The target was an HTH arsR-type domain-containing protein from Bacillus, with the sequence: MKNAFYTNPKELERVAEVVRALAHPVRLQIVRQIIKNNSLNVSELQRYLAIPQPTVSQYLGKLKLHKVVACERKGLEVFYRVDDEKVKQTLKILIG

The starting antibody Fv, numbered sequentially along its heavy (H:) and light (L:) chains, was: VH: QVQLVQSGAEVKKPGASVKVSCKGSGYTFTKYLMHWVRQAPGQRLEWIGEIDPRFGDTRYNQKFKGRVTLTVDISASTAYMELSSLRSEDTAVYYCARYNIGYDALDIWGQGTLVTVSS VL: DVVMTQSPLSLPVTPGEPASISCRSSQSLSSNGLFDNLNWYLQKPGQSPQLLIYGVSNRASGVPDRFSGSGSGTDFTLKISRVEAEDVGVYYCMQDLPLPFTFGQGTKVEIK

A model of the two together, with the target as the first chain:
């Protein structure tokens, strides 16, 4: 099975950044809650996490930068979702 | 020790209002949503609503819309549920329960408050 | 609203024997095919409900390992491998997404 794990250095760097973006208890909880609820906006996450809205926005910005979350407009609000199946499975394995 | 202590039993007539208190201790009150659940004799447990103690944001079961008001007093670490226009069907034990997002579950419950509505 | 249906509603058990409680939901409780939004509570005689199992299969703090939960989608099971006298009470399943939260009817476990 040795060849199944061979990958180029740029892909390893990208994956390392994804793991680093997840390596924070609050960011893990943000991702878990988005997966549980299918999608969430900042106000909903603020309520669930009991942290200030600017802080939630900073964490979402970091997660979005590394493509852990994506966003879409639904009416007048912006909602965040997790599209990457590997991220979802990682959360399931480590937390679920 | 994390604890939710509720106010005592109440007897009310139809059409009146009742306000049940729930005091939290042993934890940071503003870090957890507070939920309210009731159980009438011979009936299922029934979710009433939730409140975010930091901002006063609420969500209510539509069944109770217009009759229930959830509030908090942060300085007293106390949540309140007020139910108006009481009917005999509202006779039940009313519970407050803390929602723990780490478990996605109601992890600590108050001891319950019996509200009796009789003519 | 999601309807939660428990069976049996009454479960007399000889001490030391296993017990099994079924909970069925009127719609899937799965989020993204990965997480199921189902918890179990125990209300011992004269007490308020207490969290027993969260996220289908995770024991709450202090819950003995004779309790186990399983299932997915719409069908869930709570098992007690060997019932003890302290396990008597009413067991409730609850779904926590969507709102409103909804509970099963309860299963009364008692020693016969």
């Amino acid at each position: 099975m040795k060849n199944a794990f061979y990958t180029n250095p740029k892909e390893l760097e990208r994956v390392a950044e994804v793991v680093r973006a997840l390596a924070h208890p609050v960011r893990l909880q943000i991702v878990r809650q988005i997966i549980k609820n299918n999608s969430l906006n900042v106000s909903e996450l603020q309520r669930y996490l009991a942290i200030p809205q600017p802080t939630v926005s900073q964490y979402l910005g970091k997660l979005k930068l590394h493509k852990v979350v994506a966003c879409e407009r639904k009416g007048l609000e912006v909602f965040y979702r997790v599209d990457d199946e590997k991220v979802k499975q990682t959360l399931k394995i480590l937390i679920g | 020790q994390v604890q939710l202590v509720q106010s005592g039993a109440e007897v009310k007539k139809p059409g009146a209002s009742v306000k049940v208190s729930c005091k939290g201790s042993g934890y940071t009150f503003t870090k957890y949503l507070m939920h309210w659940v009731r159980q009438a004799p011979g009936q299922r447990l029934e979710w009433i609503g939730e409140i975010d103690p930091r901002f006063g944001d609420t969500r209510y079961n539509q069944k109770f819309k217009g009759r229930v008001t959830l509030t908090v007093d942060i300085s007293a670490s106390t949540a309140y549920m007020e139910l108006s226009s009481l009917r005999s069907e509202d006779t039940a034990v009313y519970y407050c329960a803390r929602y723990n997002i780490g478990y996605d579950a109601l992890d600590i419950w108050g001891q319950g408050t019996l509200v009796t509505v009789s003519s | 609203d999601v309807v939660m249906t428990q069976s049996p509603l009454s479960l007399p058990v000889t001490p030391g024997e296993p017990a099994s409680i079924s909970c069925r939901s009127s719609q899937s409780l799965s989020s993204n095919g990965l997480f199921d939004n189902l918890n179990w509570y125990l209300q011992k005689p004269g007490q308020s409900p207490q969290l027993l199992i969260y996220g289908v299969s995770n024991r709450a703090s202090g819950v003995p390992d004779r309790f186990s939960g399983s299932g997915s989608g719409t069908d869930f099971t709570l098992k007690i491998s060997r019932v003890e006298a302290e396990d008597v009470g009413v067991y409730y399943c609850m779904q926590d997404l969507p709102l409103p939260f909804t509970f099963g009817q309860g299963t009364k476990v008692e020693i016969k």

All structures and binding effects described here were predicted computationally rather than measured.

The first candidate, L:leucine 34 to valine, was flagged for a predicted gain in affinity. In CDR-L1, leucine had rested against target Lys88 and Lys92. The shorter, branched valine kept both contacts and also met target Ile35, while the backbone hydrogen bond to Lys92 passed to L:Gly33. The loop may therefore have fitted more closely, and this candidate became the parent sequence.

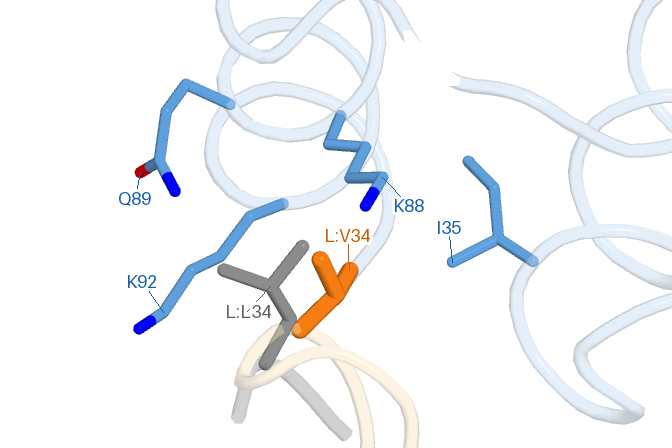
L:leucine 34 to valine, with the old side chain gray, the new one orange and target Ile35, Lys88 and Lys92 blue. Each close-up shows one of several predicted models, with close polar atoms joined by dashes; only those that persist from model to model count as bonds in the text.

The binder was next altered by L:asparagine 32 to glutamate, which greatly loosened its predicted grip. This CDR-L1 asparagine had hydrogen-bonded to target Lys88 and the backbone of target Ile35. No reliable complex was obtained, but glutamate cannot donate a hydrogen bond as an amide does, which may have outweighed any attraction to the lysine.

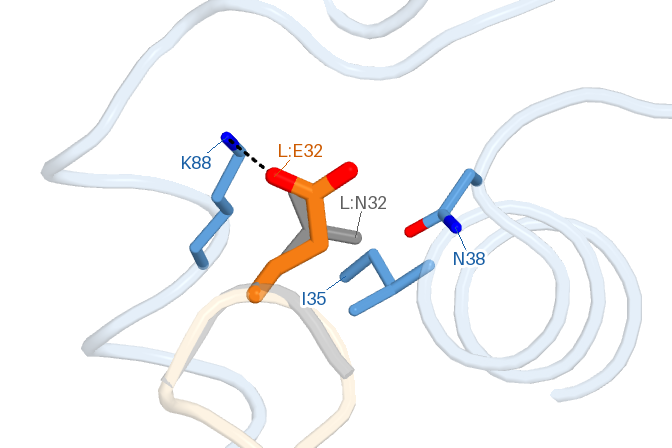
L:asparagine 32 to glutamate, beside target Ile35, Asn38 and Lys88.

Changing L:serine 31 to arginine and L:phenylalanine 35 to isoleucine produced a binder predicted to be much weaker. The serine had hydrogen-bonded to the backbone of target Lys36, and the ring had lain against target Arg32, Ile35, Lys36 and Gly96. Charge repulsion and reduced packing were both plausible causes, although the candidate could not be placed with confidence.

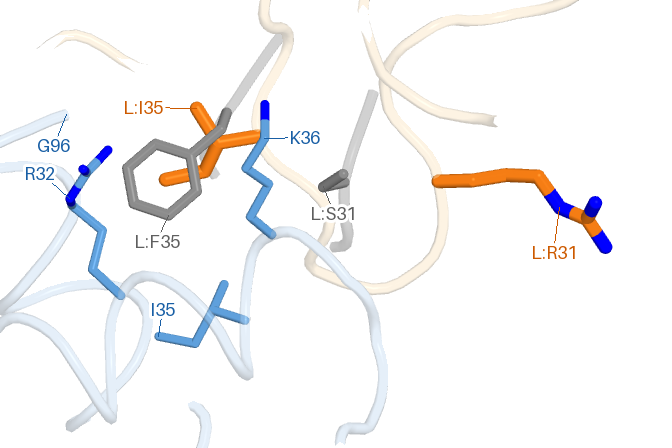
L:serine 31 to arginine and L:phenylalanine 35 to isoleucine, overlaid on the parent pose near target Arg32, Ile35 and Lys36.

When L:phenylalanine 35 was mutated to tyrosine, the binder was expected to bind far worse. The added hydroxyl bonded to the backbone of target Gly96, but the ring left target Arg32, L:Gly33 lost its bond to target Lys92, and L:Val34 parted from target Ile35. Accommodating the hydroxyl apparently disturbed the rest of the loop.

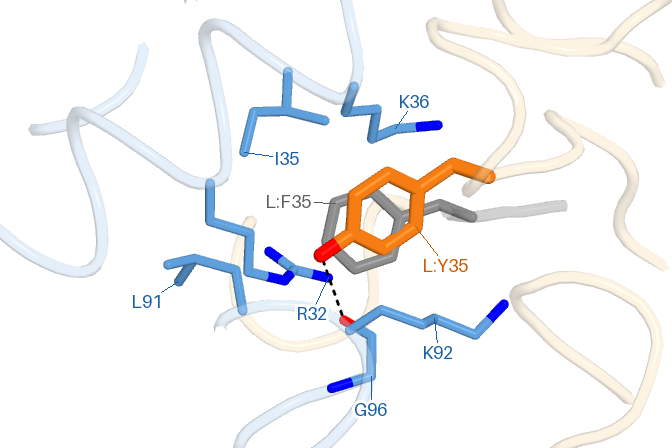
L:phenylalanine 35 to tyrosine, among target Arg32, Ile35, Lys36 and Gly96.

For the candidate combining H:isoleucine 101 to leucine with H:aspartate 104 to histidine, computed affinity decreased sharply. In CDR-H3, the isoleucine had touched target Gln33 and Tyr48 in the starting model, and the aspartate had paired with target Arg32 and Lys36. Losing the negative charge was a likely cost, but no dependable pose emerged and the mutations were not separated.

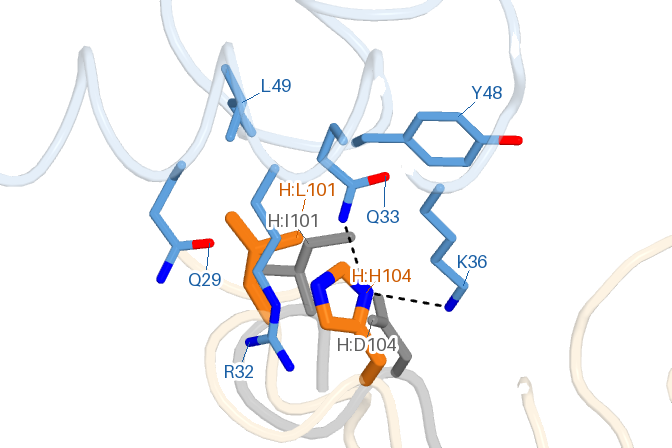
H:isoleucine 101 to leucine and H:aspartate 104 to histidine, near target Arg32, Gln33, Lys36 and Tyr48.

The pairing of H:arginine 54 to methionine with L:asparagine 37 to aspartate was flagged for a large predicted loss of affinity. The CDR-H2 arginine had hydrogen-bonded to the target backbone at Ala50 and Ile51, and the CDR-L1 asparagine to target Lys36. Methionine could not replace those backbone bonds, though aspartate might have suited the lysine. Without a trustworthy pose, the cause remained open.

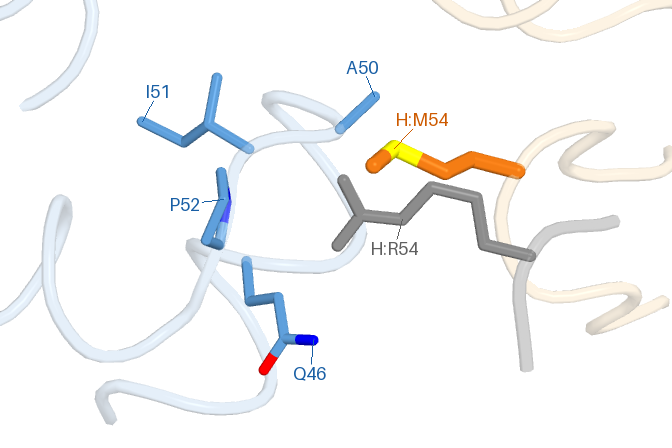
H:arginine 54 to methionine, beside target Ala50, Ile51 and Pro52.

Two mutations, H:aspartate 52 to alanine and L:valine 34 to leucine, together tightened the modelled grip. Alanine retained the CDR-H2 contact with target Arg47, while H:Phe55 gained target Ala50 and Ile51. Because the light-chain mutation merely restored the less favored starting leucine, giving up target Ile35, the gain pointed to alanine. The aspartate had formed no salt bridge, so its removal may have avoided burying an unpaired charge. Both mutations were carried forward.

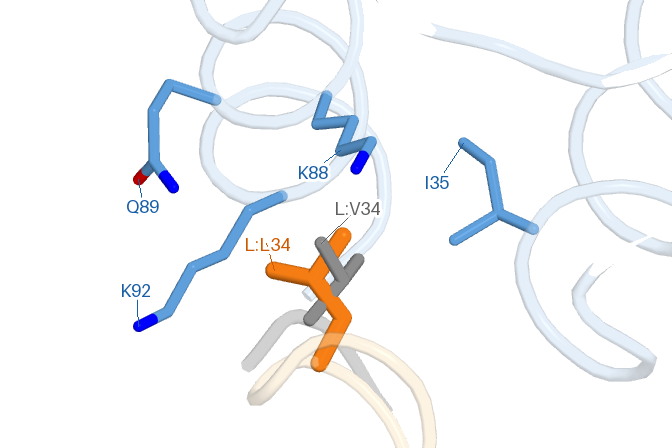
L:valine 34 to leucine, facing target Ile35, Lys88 and Lys92.

Changing H:aspartate 104 to serine left a binder predicted to be weaker. Serine still touched target Lys36 but lost the salt bridge to target Arg32 and the hydrogen bond to target Gln33. A new salt bridge between H:Arg59 and target Glu44 seemingly did not compensate, suggesting that this basic patch needed a carboxylate.

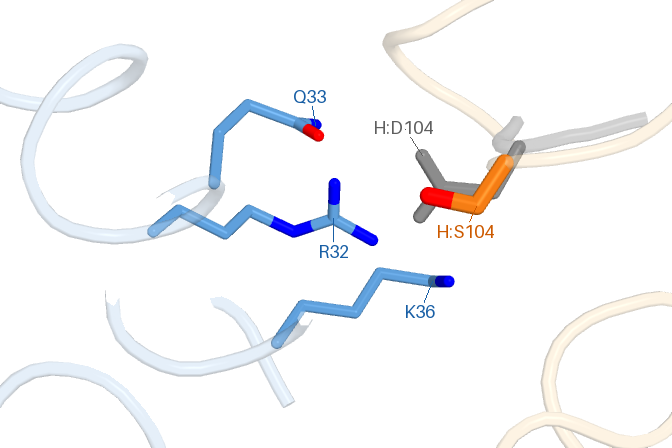
H:aspartate 104 to serine, with target Arg32, Gln33 and Lys36.

With H:arginine 54 mutated to phenylalanine, the binder was expected to bind about equally well. The hydrogen bond to the backbone of target Ala50 gave way to ring packing across target Ala50, Ile51 and Pro52. Neighboring H:Phe55 lost those same contacts, so one ring appeared simply to replace the other. The parent sequence was retained.

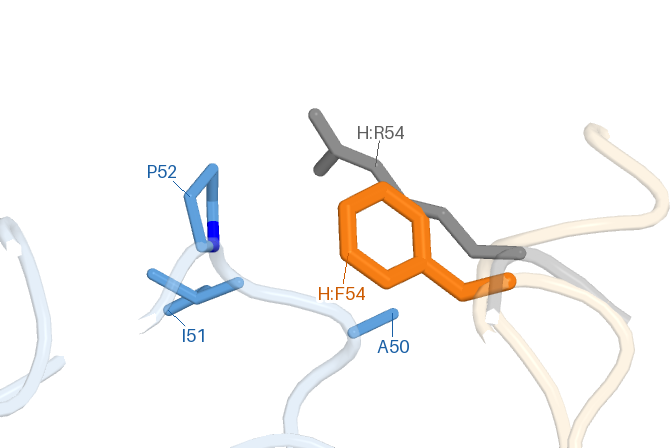
H:arginine 54 to phenylalanine, alongside target Ala50, Ile51 and Pro52.

The L:serine 31 to aspartate candidate's predicted affinity fell steeply, and its binding geometry was uncertain. The serine hydroxyl could donate a hydrogen bond to the backbone of target Lys36. A carboxylate could not, and might have been repelled by the carbonyl oxygen despite the positive side chain nearby.

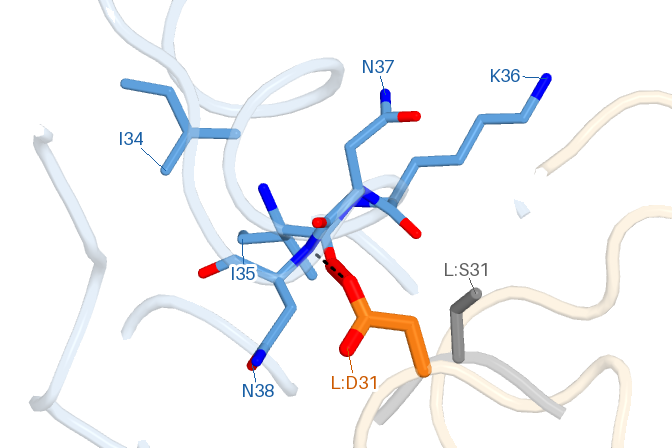
L:serine 31 to aspartate, near target Ile35, Lys36, Asn37 and Asn38.

Mutating H:isoleucine 101 to aspartate and H:glycine 102 to tryptophan brought a large predicted loss of affinity. The isoleucine had nestled against target Gln29, Gln33 and Tyr48, whereas the glycine only grazed target Gln29 and Arg32. No credible complex resulted. A charge at a packing position, or an indole where there had been no side chain, could each have disrupted CDR-H3.

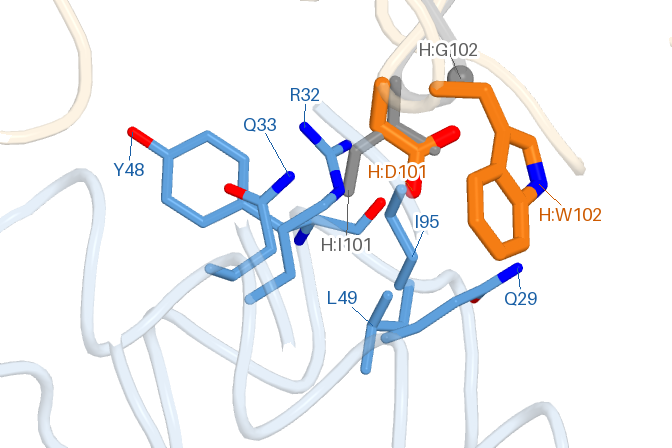
H:isoleucine 101 to aspartate and H:glycine 102 to tryptophan, near target Gln29, Arg32, Gln33 and Tyr48.

The single mutation of H:isoleucine 101 to tryptophan greatly loosened the computed grip. Tryptophan kept the backbone bond to target Arg32 and added one to target Gln29, but traded packing on target Gln33 and Tyr48 for Leu49. H:Leu33 and H:Phe55 also lost contacts, suggesting that the bulky ring shifted the heavy chain.

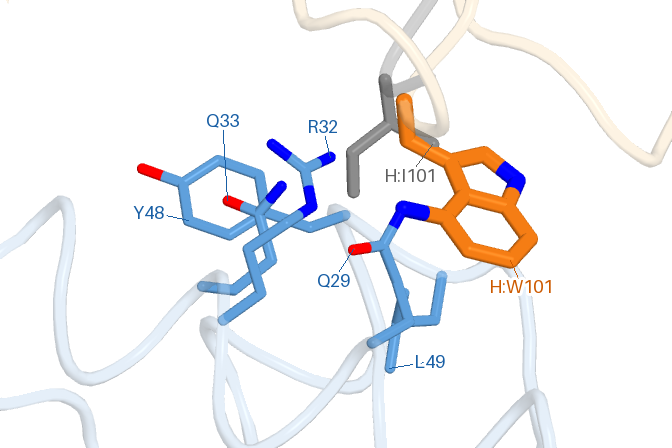
H:isoleucine 101 to tryptophan, among target Gln29, Arg32, Gln33, Tyr48 and Leu49.

Changing H:aspartate 104 to histidine and L:serine 31 to glycine yielded a much weaker binder in the prediction, with no well-defined pose. The pair removed both the carboxylate facing target Arg32 and the hydroxyl beside target Lys36. The first loss echoed the earlier serine at H:104, but glycine's share could not be determined.

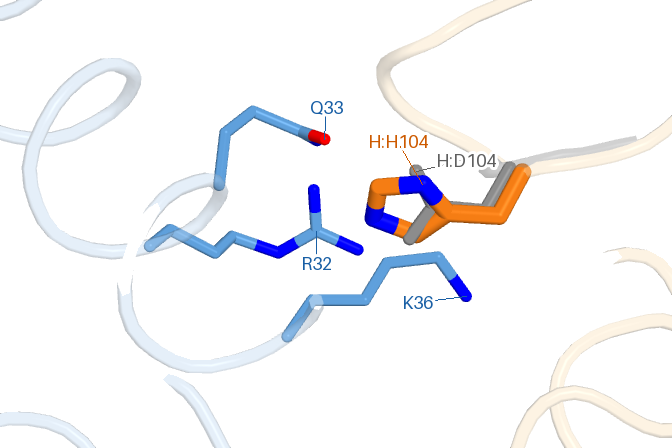
H:aspartate 104 to histidine, overlaid on the parent pose beside target Arg32, Gln33 and Lys36.

When H:alanine 52 to tryptophan was combined with L:phenylalanine 35 to aspartate, binding was expected to be far worse. The complex could not be modelled reliably. Tryptophan may have crowded target Arg47, while aspartate removed the aromatic surface that had covered target Arg32, Ile35 and Lys36.

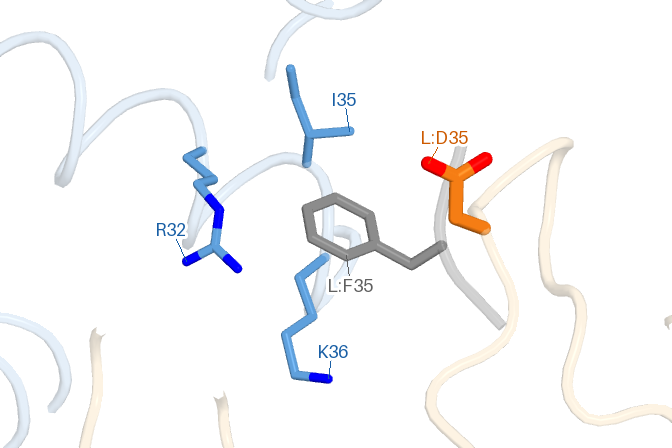
L:phenylalanine 35 to aspartate, overlaid on the parent pose beside target Arg32, Ile35 and Lys36.

In the candidate carrying H:glutamate 50 to aspartate and L:serine 31 to tyrosine, predicted affinity was roughly maintained. The shorter CDR-H2 acid preserved the salt bridge to target Arg47. Tyrosine left target Lys36 but lay against target Ile35 and hydrogen-bonded to target Asn38, so a large residue could be accommodated here. Gains and losses apparently balanced, and neither mutation was kept.

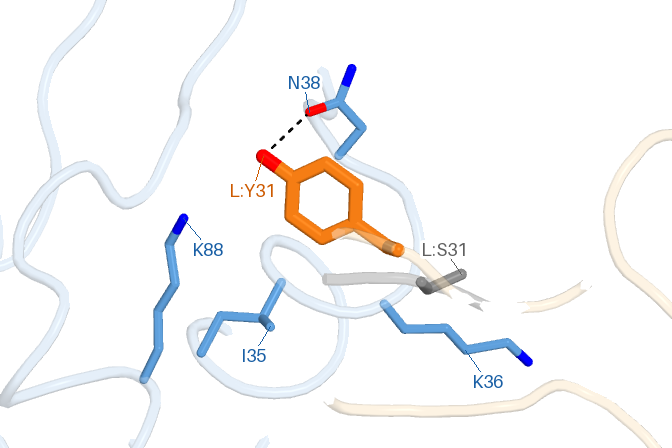
L:serine 31 to tyrosine, near target Ile35, Lys36 and Asn38.

The combination of H:alanine 52 to glutamine and L:leucine 34 to valine was flagged for a predicted affinity gain. Glutamine still lay against target Arg47 and added a hydrogen bond to its backbone without introducing charge. Valine again reached target Ile35, and the bond from L:Gly33 to target Lys92 returned. Either could have contributed, and both entered the parent sequence.

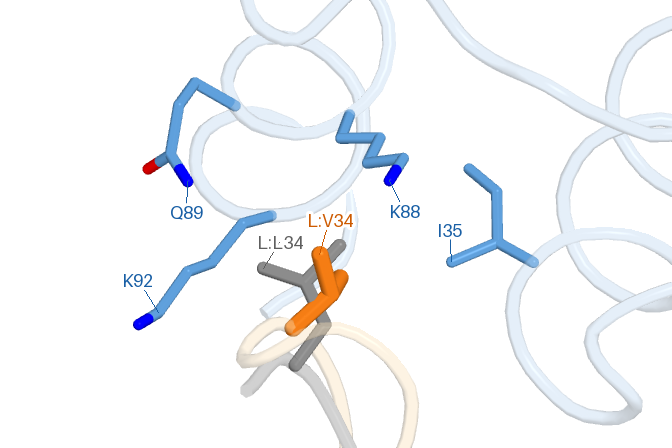
L:leucine 34 to valine, with target Ile35, Lys88 and Lys92.

The binder was altered by L:asparagine 32 to tyrosine and L:glycine 33 to glutamate, and its predicted grip loosened greatly. Glutamate preserved the backbone bond to target Lys92, but tyrosine only leaned on target Lys88, forfeiting the asparagine's hydrogen bonds to target Ile35, Asn38 and Lys88. That loss was a plausible cause, although replacing the flexible glycine may also have mattered.

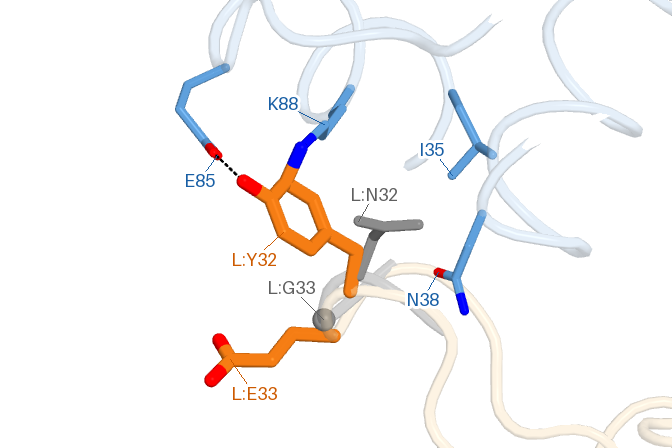
L:asparagine 32 to tyrosine and L:glycine 33 to glutamate, near target Ile35, Asn38, Glu85 and Lys88.

The best design overall differed from the start by H:aspartate 52 to glutamine and L:leucine 34 to valine. It had a confidently modelled interface and was predicted to bind far better than the starting Fv. Its sequence was: VH: QVQLVQSGAEVKKPGASVKVSCKGSGYTFTKYLMHWVRQAPGQRLEWIGEIQPRFGDTRYNQKFKGRVTLTVDISASTAYMELSSLRSEDTAVYYCARYNIGYDALDIWGQGTLVTVSS VL: DVVMTQSPLSLPVTPGEPASISCRSSQSLSSNGVFDNLNWYLQKPGQSPQLLIYGVSNRASGVPDRFSGSGSGTDFTLKISRVEAEDVGVYYCMQDLPLPFTFGQGTKVEIK

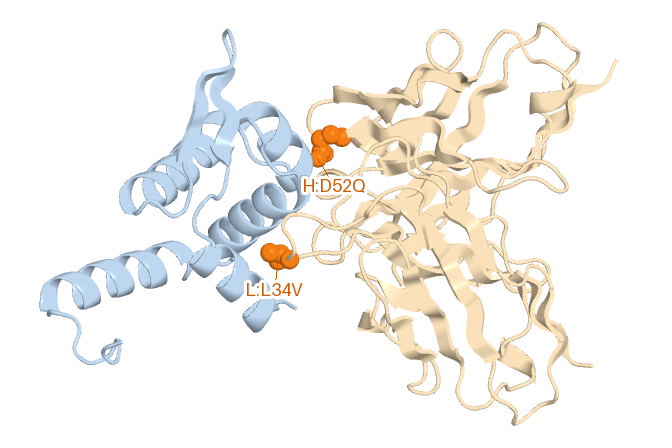
The final complex, with the target pale blue, the binder pale orange and side chains differing from the start as orange spheres.

Taken together, the predictions favored acids placed where they could pair directly with the target's basic residues: H:Asp104 with Arg32, glutamate or aspartate at H:50 with Arg47, and the unvaried L:Asp96 with Lys36. Around these, they favored neutral hydrogen-bonding side chains that reached the target backbone, namely H:Gln52, L:Ser31 and L:Asn32. Packing was best supplied by H:Ile101, L:Val34 and L:Phe35, while H:54 accepted either arginine or phenylalanine.

The target's positive charge did not make acids useful everywhere. The predictions disfavored them at L:31 and L:32, and preferred alanine or glutamine to aspartate at H:52. They also argued against removing the charge at H:104, enlarging H:101 to tryptophan, or adding a hydroxyl to the ring at L:35, since the new contacts in those candidates came at the expense of established ones.